# Reading the interface between a minibinder and a HEPN domain

The starting design is a 75-residue minibinder whose three helices lie against a helical surface of the Apea-like HEPN domain-containing protein from a Candidatus Aenigmatarchaeota archaeon.

Target sequence, possibly one domain of the protein: MQEQKHIEALKEVMETIDFSIKDNRGLIVYQRRLTAMLSLGSQHILELYLHKINAIKPGTQLKHEWLKMEEKNLEMQLAGILTKSLSSIPDSSYIFALAKKIETDRNDLVYGSNLKNDNILREKISIFLDLKKFIEQKIGDII

Starting binder: MSEEVRRYLKELEKRIAAALLAVDAEEFDREYEKYKEIVRKHGGGEYSEESAPDRLLELAEEVLEKELREERRRQ

In silico complex, binder last:
Amino acid sequence: MQEQKHIEALKEVMETIDFSIKDNRGLIVYQRRLTAMLSLGSQHILELYLHKINAIKPGTQLKHEWLKMEEKNLEMQLAGILTKSLSSIPDSSYIFALAKKIETDRNDLVYGSNLKNDNILREKISIFLDLKKFIEQKIGDII
Amino acid sequence: MSEEVRRYLKELEKRIAAALLAVDAEEFDREYEKYKEIVRKHGGGEYSEESAPDRLLELAEEVLEKELREERRRQ
Repeated sequence: MQEQKHIEALKEVMETIDFSIKDNRGLIVYQRRLTAMLSLGSQHILELYLHKINAIKPGTQLKHEWLKMEEKNLEMQLAGILTKSLSSIPDSSYIFALAKKIETDRNDLVYGSNLKNDNILREKISIFLDLKKFIEQKIGDII
Repeated sequence: MSEEVRRYLKELEKRIAAALLAVDAEEFDREYEKYKEIVRKHGGGEYSEESAPDRLLELAEEVLEKELREERRRQ
């Protein structure tokens, strides 16, 4: 996948965050779309990072079911697509732990009933913004 | 599963993805319930109740990418 495609997807994710926070109807209106877009954003930012540090080939996709895995299972799953071991990638445990928190309960949030409050949505937004800021510190501003 | 049922499932997939992106929760729920019922009665292979959640979100991502590509061409 071209770097430009990652950047454009991340712009859409940031616009969704901004619009959802500013909507007077409340954040829960966006429960399904926001959850899906944050999951998409974490995938794109991880792919961009791994490509920028030459850990994967351009256009390699990370699957959402992999991002839910415990680290040892994730390392086994990624062994065929990484050019270096997961343990040798700087801060990989931290980065993938944040992605896992974003992926956790994704399907329940998209397909389940509306939340009673927006606490988990605000938490996932915060986690995504922390992940984006951390990656930007490593490879330069993305947007 | 018949060709007619397969075409209808594909149509529902598009409607569900569009409803997700349009923030239309009532339409999303309505179309998703239809999808689950057909998969329960006629499903097999890649069409299962277990795989439907991830499959539908991957299709929604494809819809988003298509919309971004088309917006680029209009400029």

The binder's first helix and following loop meet target Val29, Tyr30, Arg32 and Arg33. Its second and third helices converge on target Val110 and Tyr111, and the third continues past target Leu40 toward Lys5, Glu8 and Glu12.

All structures and outcomes here are computed, so experiments might show something different. Each trial alters the current lead, the best binder so far.

## Trial 1

Helix 3 receives asparagine in place of Glu61, which rests against target Leu40. Predicted affinity is lower. Asparagine still touches that leucine, but binder Arg72 loses its salt bridge to target Glu8, suggesting a cost farther along the helix.

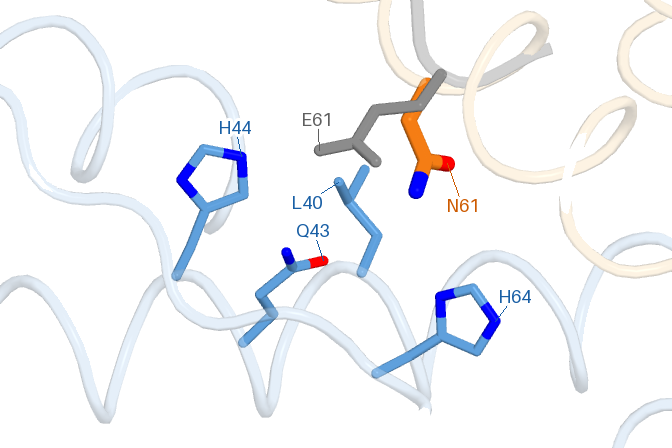
Asparagine in place of Glu61 near target Leu40 and His64, with the old side chain gray, the new one orange and target residues blue. Here and below, any dashes link polar atoms that lie close in one sampled model; some don't hold up in repeat predictions, and the text doesn't count them.

## Trial 2

This trial combines glutamine in place of Phe28 with tyrosine in place of Asp54. The phenylalanine, on helix 2, touches target Arg32, Val110 and Tyr111; the aspartate, on helix 3, pairs with target Lys68 and Arg106 and hydrogen-bonds to Asn107. The modelled interaction gets much weaker. No reliable placement emerges, and lost packing, lost charge or both could be responsible.

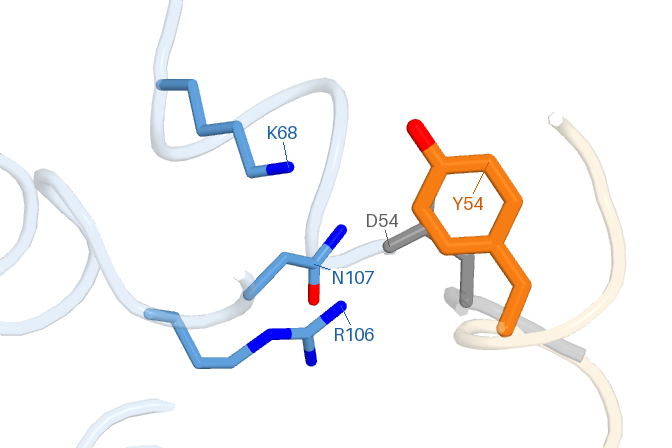
Tyrosine in place of Asp54, overlaid on the earlier pose beside target Lys68, Arg106 and Asn107.

## Trial 3

Leucine in place of Phe28 alone changes the side chain facing target Arg32, Val110 and Tyr111. The variant is a far poorer predicted binder, with no dependable docked position. Hydrophobicity alone seems insufficient; the ring's size or flat face probably matters.

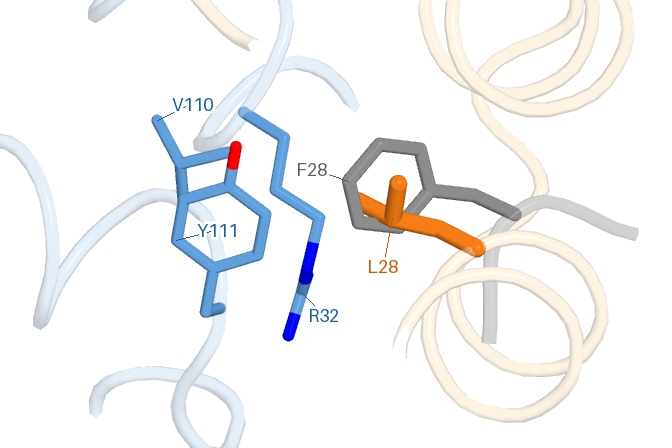
Leucine in place of Phe28, with target Arg32, Val110 and Tyr111.

## Trial 4

Early in helix 3 comes aspartate in place of Pro53, which touches target Asn107 and Tyr111 and makes a backbone hydrogen bond to the latter. Predicted affinity falls sharply, and the binder's position becomes uncertain. A carboxylate may be costly to bury here.

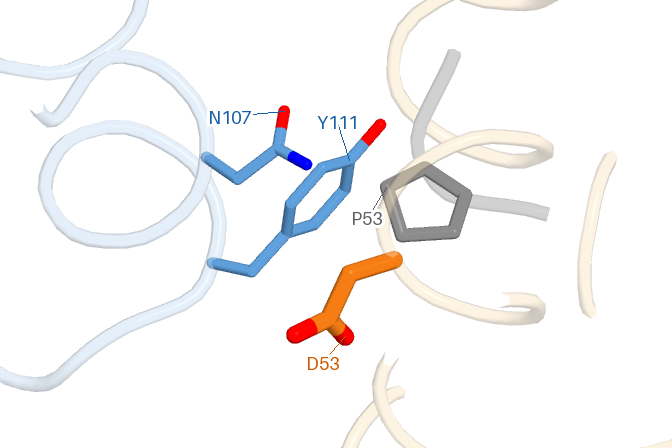
Aspartate in place of Pro53, beside target Asn107 and Tyr111.

## Trial 5

The same site beside target Asn107 and Tyr111 now takes phenylalanine in place of Pro53. The modelled interaction gets much stronger, and this becomes the current lead.

The binder shifts, and the ring meets target Ala36, Ser39, His64, Arg106 and Val110 while the backbone hydrogen bond survives. This broader packing plausibly outweighs the loss of binder Asp54's bonds to target Arg106 and Asn107.

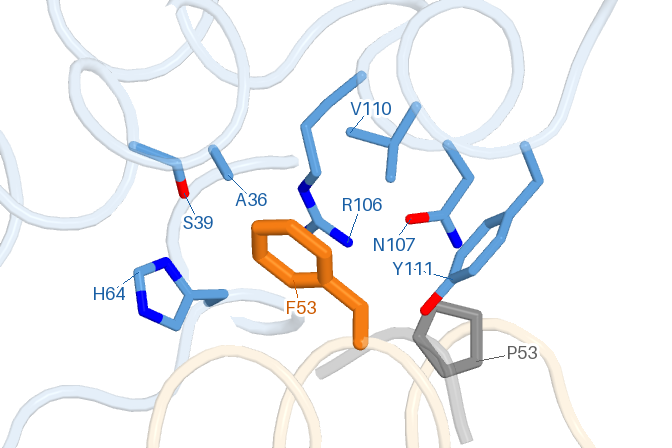
Phenylalanine in place of Pro53 among target Ala36, His64, Arg106 and Val110, with the old binder overlaid on the new pose.

## Trial 6

Proline in place of Phe53 removes that ring's packing, while arginine in place of Glu71 changes a late helix 3 residue with no consistent target contact. The result is a better predicted binder and becomes the current lead.

The binder shifts again: its Arg71 forms a salt bridge with target Glu12, and its Asp54 regains target Arg106 and Asn107. Only Arg71 now differs from the start, so it accounts for the gain over that design, probably by complementing an acidic patch. Its combination with Phe53 is untested.

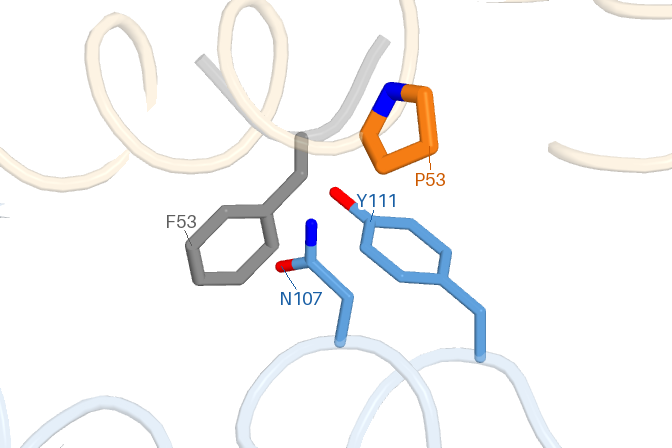
Proline in place of Phe53 near target Asn107 and Tyr111, with the old binder overlaid on the new pose.

## Trial 7

Histidine in place of Leu57 alters a helix 3 residue nestled against target Arg106, Val110 and Tyr111. Predicted affinity is much lower. Histidine hydrogen-bonds to target Arg106 and touches Ala36 and His64, but leaves Val110 and Tyr111. The new contacts apparently cannot replace that nonpolar packing.

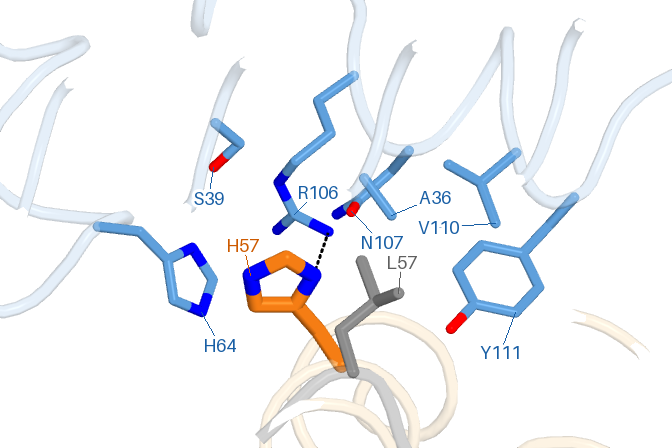
Histidine in place of Leu57, with target Ala36, His64, Arg106, Val110 and Tyr111.

## Trial 8

Histidine in place of Leu57 returns alongside phenylalanine in place of Glu65, the helix 3 salt-bridge partner of target Lys5. This is a much poorer predicted binder. Phenylalanine contacts target Lys5, Ala9, Leu40 and His44. Histidine gains a backbone hydrogen bond to target Tyr111 but again lacks leucine's packing there, the likelier problem.

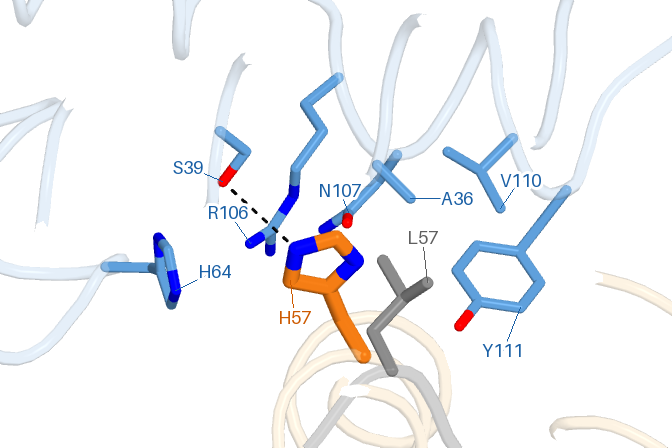
Histidine in place of Leu57, near target Ala36, Arg106 and Tyr111.

## Trial 9

Next is methionine in place of Glu61, which in the current lead touches target Leu40 and hydrogen-bonds to His64. The modelled interaction weakens. Methionine keeps both neighbours and adds target Ala36, but the hydrogen bond disappears, as does binder Glu65's salt bridge. These polar losses may outweigh the added packing.

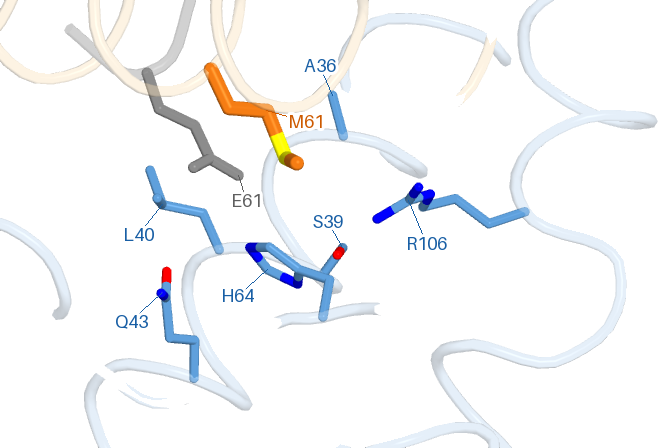
Methionine in place of Glu61, with target Ala36, Leu40 and His64.

## Trial 10

Isoleucine in place of Leu20, which meets target Arg32 and Arg33 from helix 1, accompanies leucine in place of Ala60, a helix 3 residue without a regular target partner. Predicted affinity drops steeply. Isoleucine retains both arginines and the new leucine reaches target Ala36, yet binder Phe28 loses target Val110 and binder Asp29 loses its salt bridge to target Arg32. Either substitution might disturb how helix 2 sits.

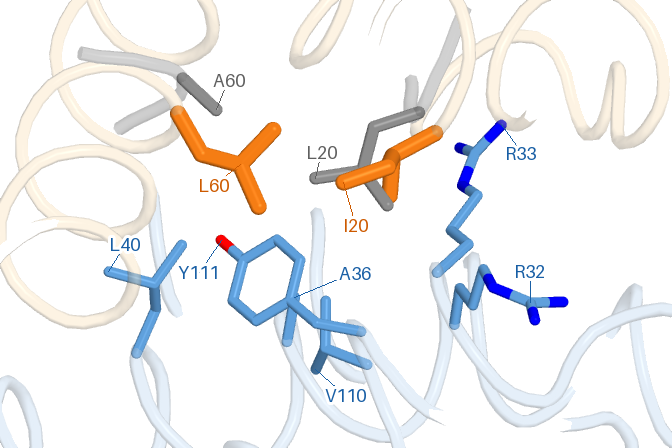
Isoleucine in place of Leu20 and leucine in place of Ala60, with target Arg32, Arg33 and Ala36.

## Trial 11

Helix 2 takes glutamate in place of Ala25, which lies against target Arg32. The modelled interaction becomes far weaker. Glutamate pairs with that arginine and hydrogen-bonds to target Asn114, but binder Leu20 and Leu57 lose target Arg32 and Tyr111, respectively. The new bonds seem to come at the expense of packing.

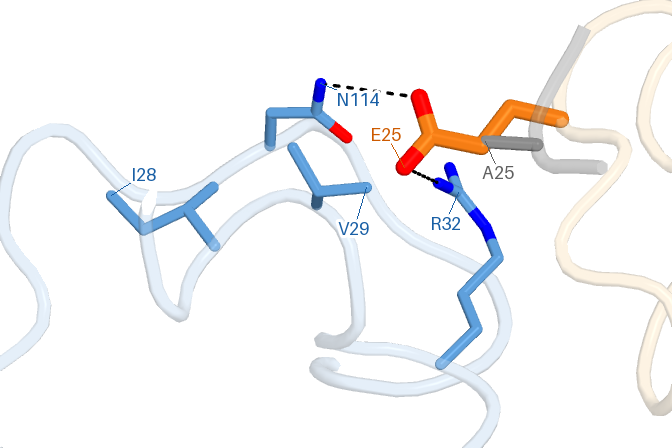
Glutamate in place of Ala25, near target Arg32 and Asn114.

## Trial 12

Asparagine in place of Glu61 is now tried on the current lead, where glutamate contacts target Leu40 and His64. Predicted affinity is far lower. Asparagine keeps target Leu40 and hydrogen-bonds to His44 instead of His64. Its shorter reach or missing charge could explain both trials of this substitution.

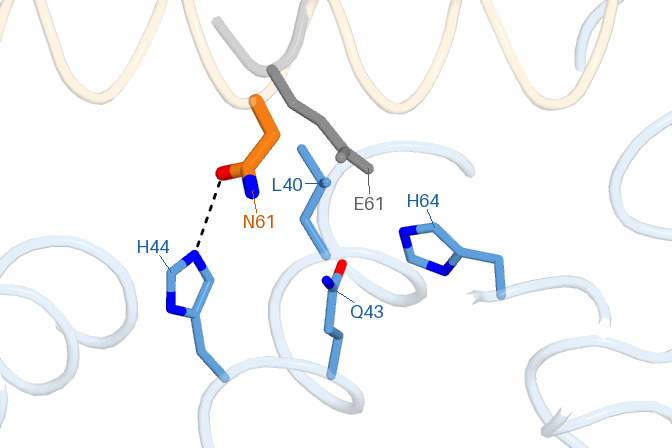
Asparagine in place of Glu61, with target Leu40, His44 and His64.

## Trial 13

Phenylalanine in place of Glu65, the partner of target Lys5, appears alone. Predicted affinity is essentially unchanged, and the current lead stays. The ring lies against target Lys5, Ala9 and His44, perhaps offsetting the lost salt bridge. This supports histidine as the main liability in trial 8.

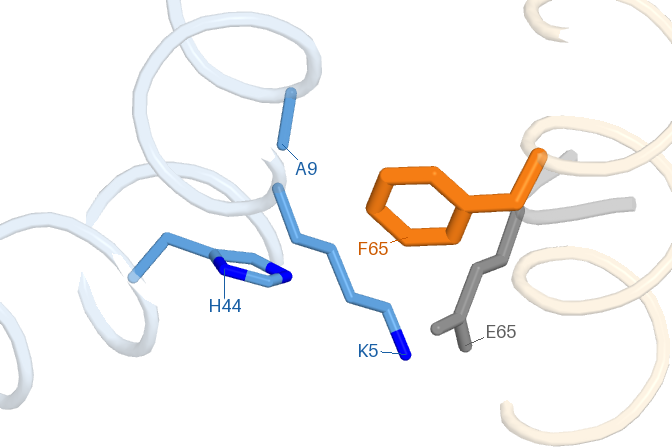
Phenylalanine in place of Glu65, beside target Lys5, Ala9 and His44.

## Trial 14

Isoleucine in place of Leu68 reshapes a helix 3 contact with target Glu8. The variant is a poorer predicted binder. Isoleucine keeps that contact and adds target Glu12, so the contacts leave the decline unexplained.

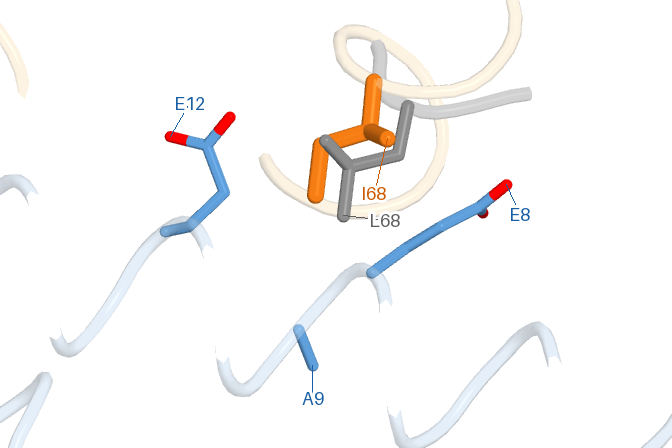
Isoleucine in place of Leu68, with target Glu8, Ala9 and Glu12.

## Trial 15

Helix 1 receives proline in place of Leu21, which makes a backbone hydrogen bond with target Arg33. The modelled interaction weakens greatly, leaving no trustworthy arrangement to inspect. Proline lacks an amide hydrogen and may distort the helix end that presents this bond.

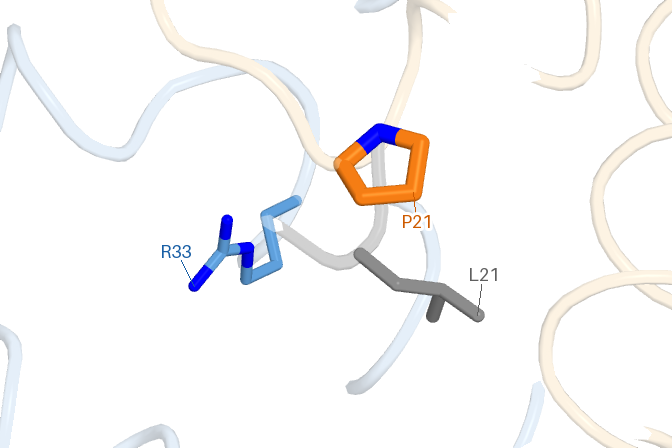
Proline in place of Leu21, beside target Arg33.

## Trial 16

Glutamate in place of Ala25 joins phenylalanine in place of Glu65, changing contacts with target Arg32 and Lys5, respectively. Predicted affinity is much lower. Glutamate again pairs with the arginine and the ring sits as in trial 13, while binder Leu57 loses target Val110 and Tyr111. The single substitutions point to glutamate as the likely cause.

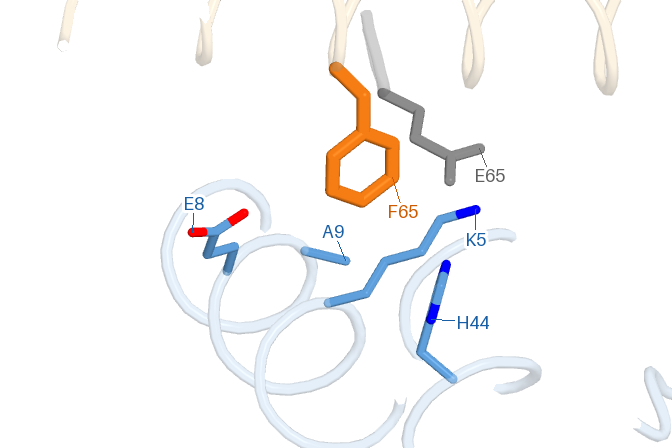
Phenylalanine in place of Glu65, near target Lys5, Ala9 and His44.

## Trial 17

Glutamine in place of Asp54 changes the residue bonded to target Arg106 and Asn107. The design is a far poorer predicted binder and cannot be placed with confidence. A longer, neutral amide probably cannot reproduce aspartate's charge pairing.

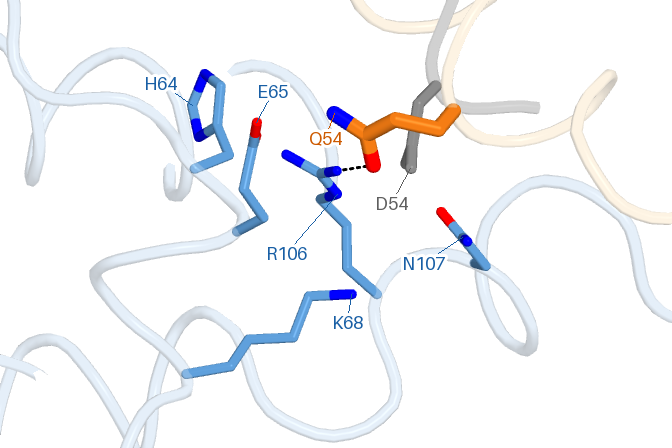
Glutamine in place of Asp54, with target Lys68, Arg106 and Asn107.

## Trial 18

Arginine in place of Lys36, a helix 2 residue with no lasting target contact, accompanies histidine in place of Leu57, beside target Arg106, Val110 and Tyr111. The modelled interaction gets much weaker. Arginine finds no steady partner either, and histidine touches only target His64 and Arg106. Lost leucine packing is again the likely reason.

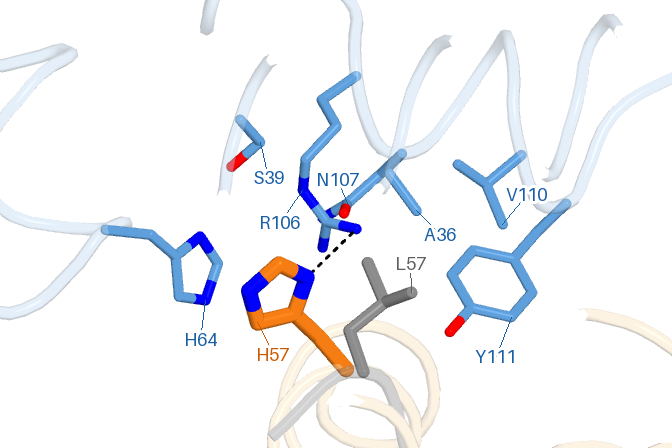
Histidine in place of Leu57, among target His64, Arg106, Val110 and Tyr111.

## What this target wants

The best design comes from trial 6. It carries only arginine in place of Glu71 and is a far better predicted binder than the start.

Final binder: MSEEVRRYLKELEKRIAAALLAVDAEEFDREYEKYKEIVRKHGGGEYSEESAPDRLLELAEEVLEKELRERRRRQ

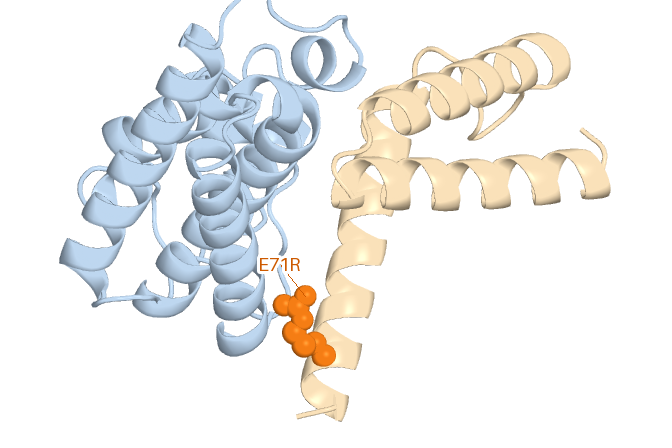
The final complex, with the target pale blue, the binder pale orange and binder Arg71 as orange spheres.

The predictions favor nonpolar packing around target Val110 and Tyr111, supplied by an aromatic ring at binder position 28 and leucine at 57. Binder position 53 accepts proline or phenylalanine, with phenylalanine much preferred in the starting background.

Around this core, they favor matched polar partners: binder Asp54 for target Arg106 and Asn107, binder Glu61 for target His64, and binder Arg71 for target Glu12. Binder position 65 accommodates either glutamate or phenylalanine, while position 25 does better with a small alanine than with glutamate.

On the binder, the predictions argue against proline at 21, aspartate at 53, histidine at 57, isoleucine at 68 and the neutral replacements tried at 54 and 61. They also disfavor isoleucine at 20 combined with leucine at 60. Above all, they favor adding polar contacts where the central packing can stay intact.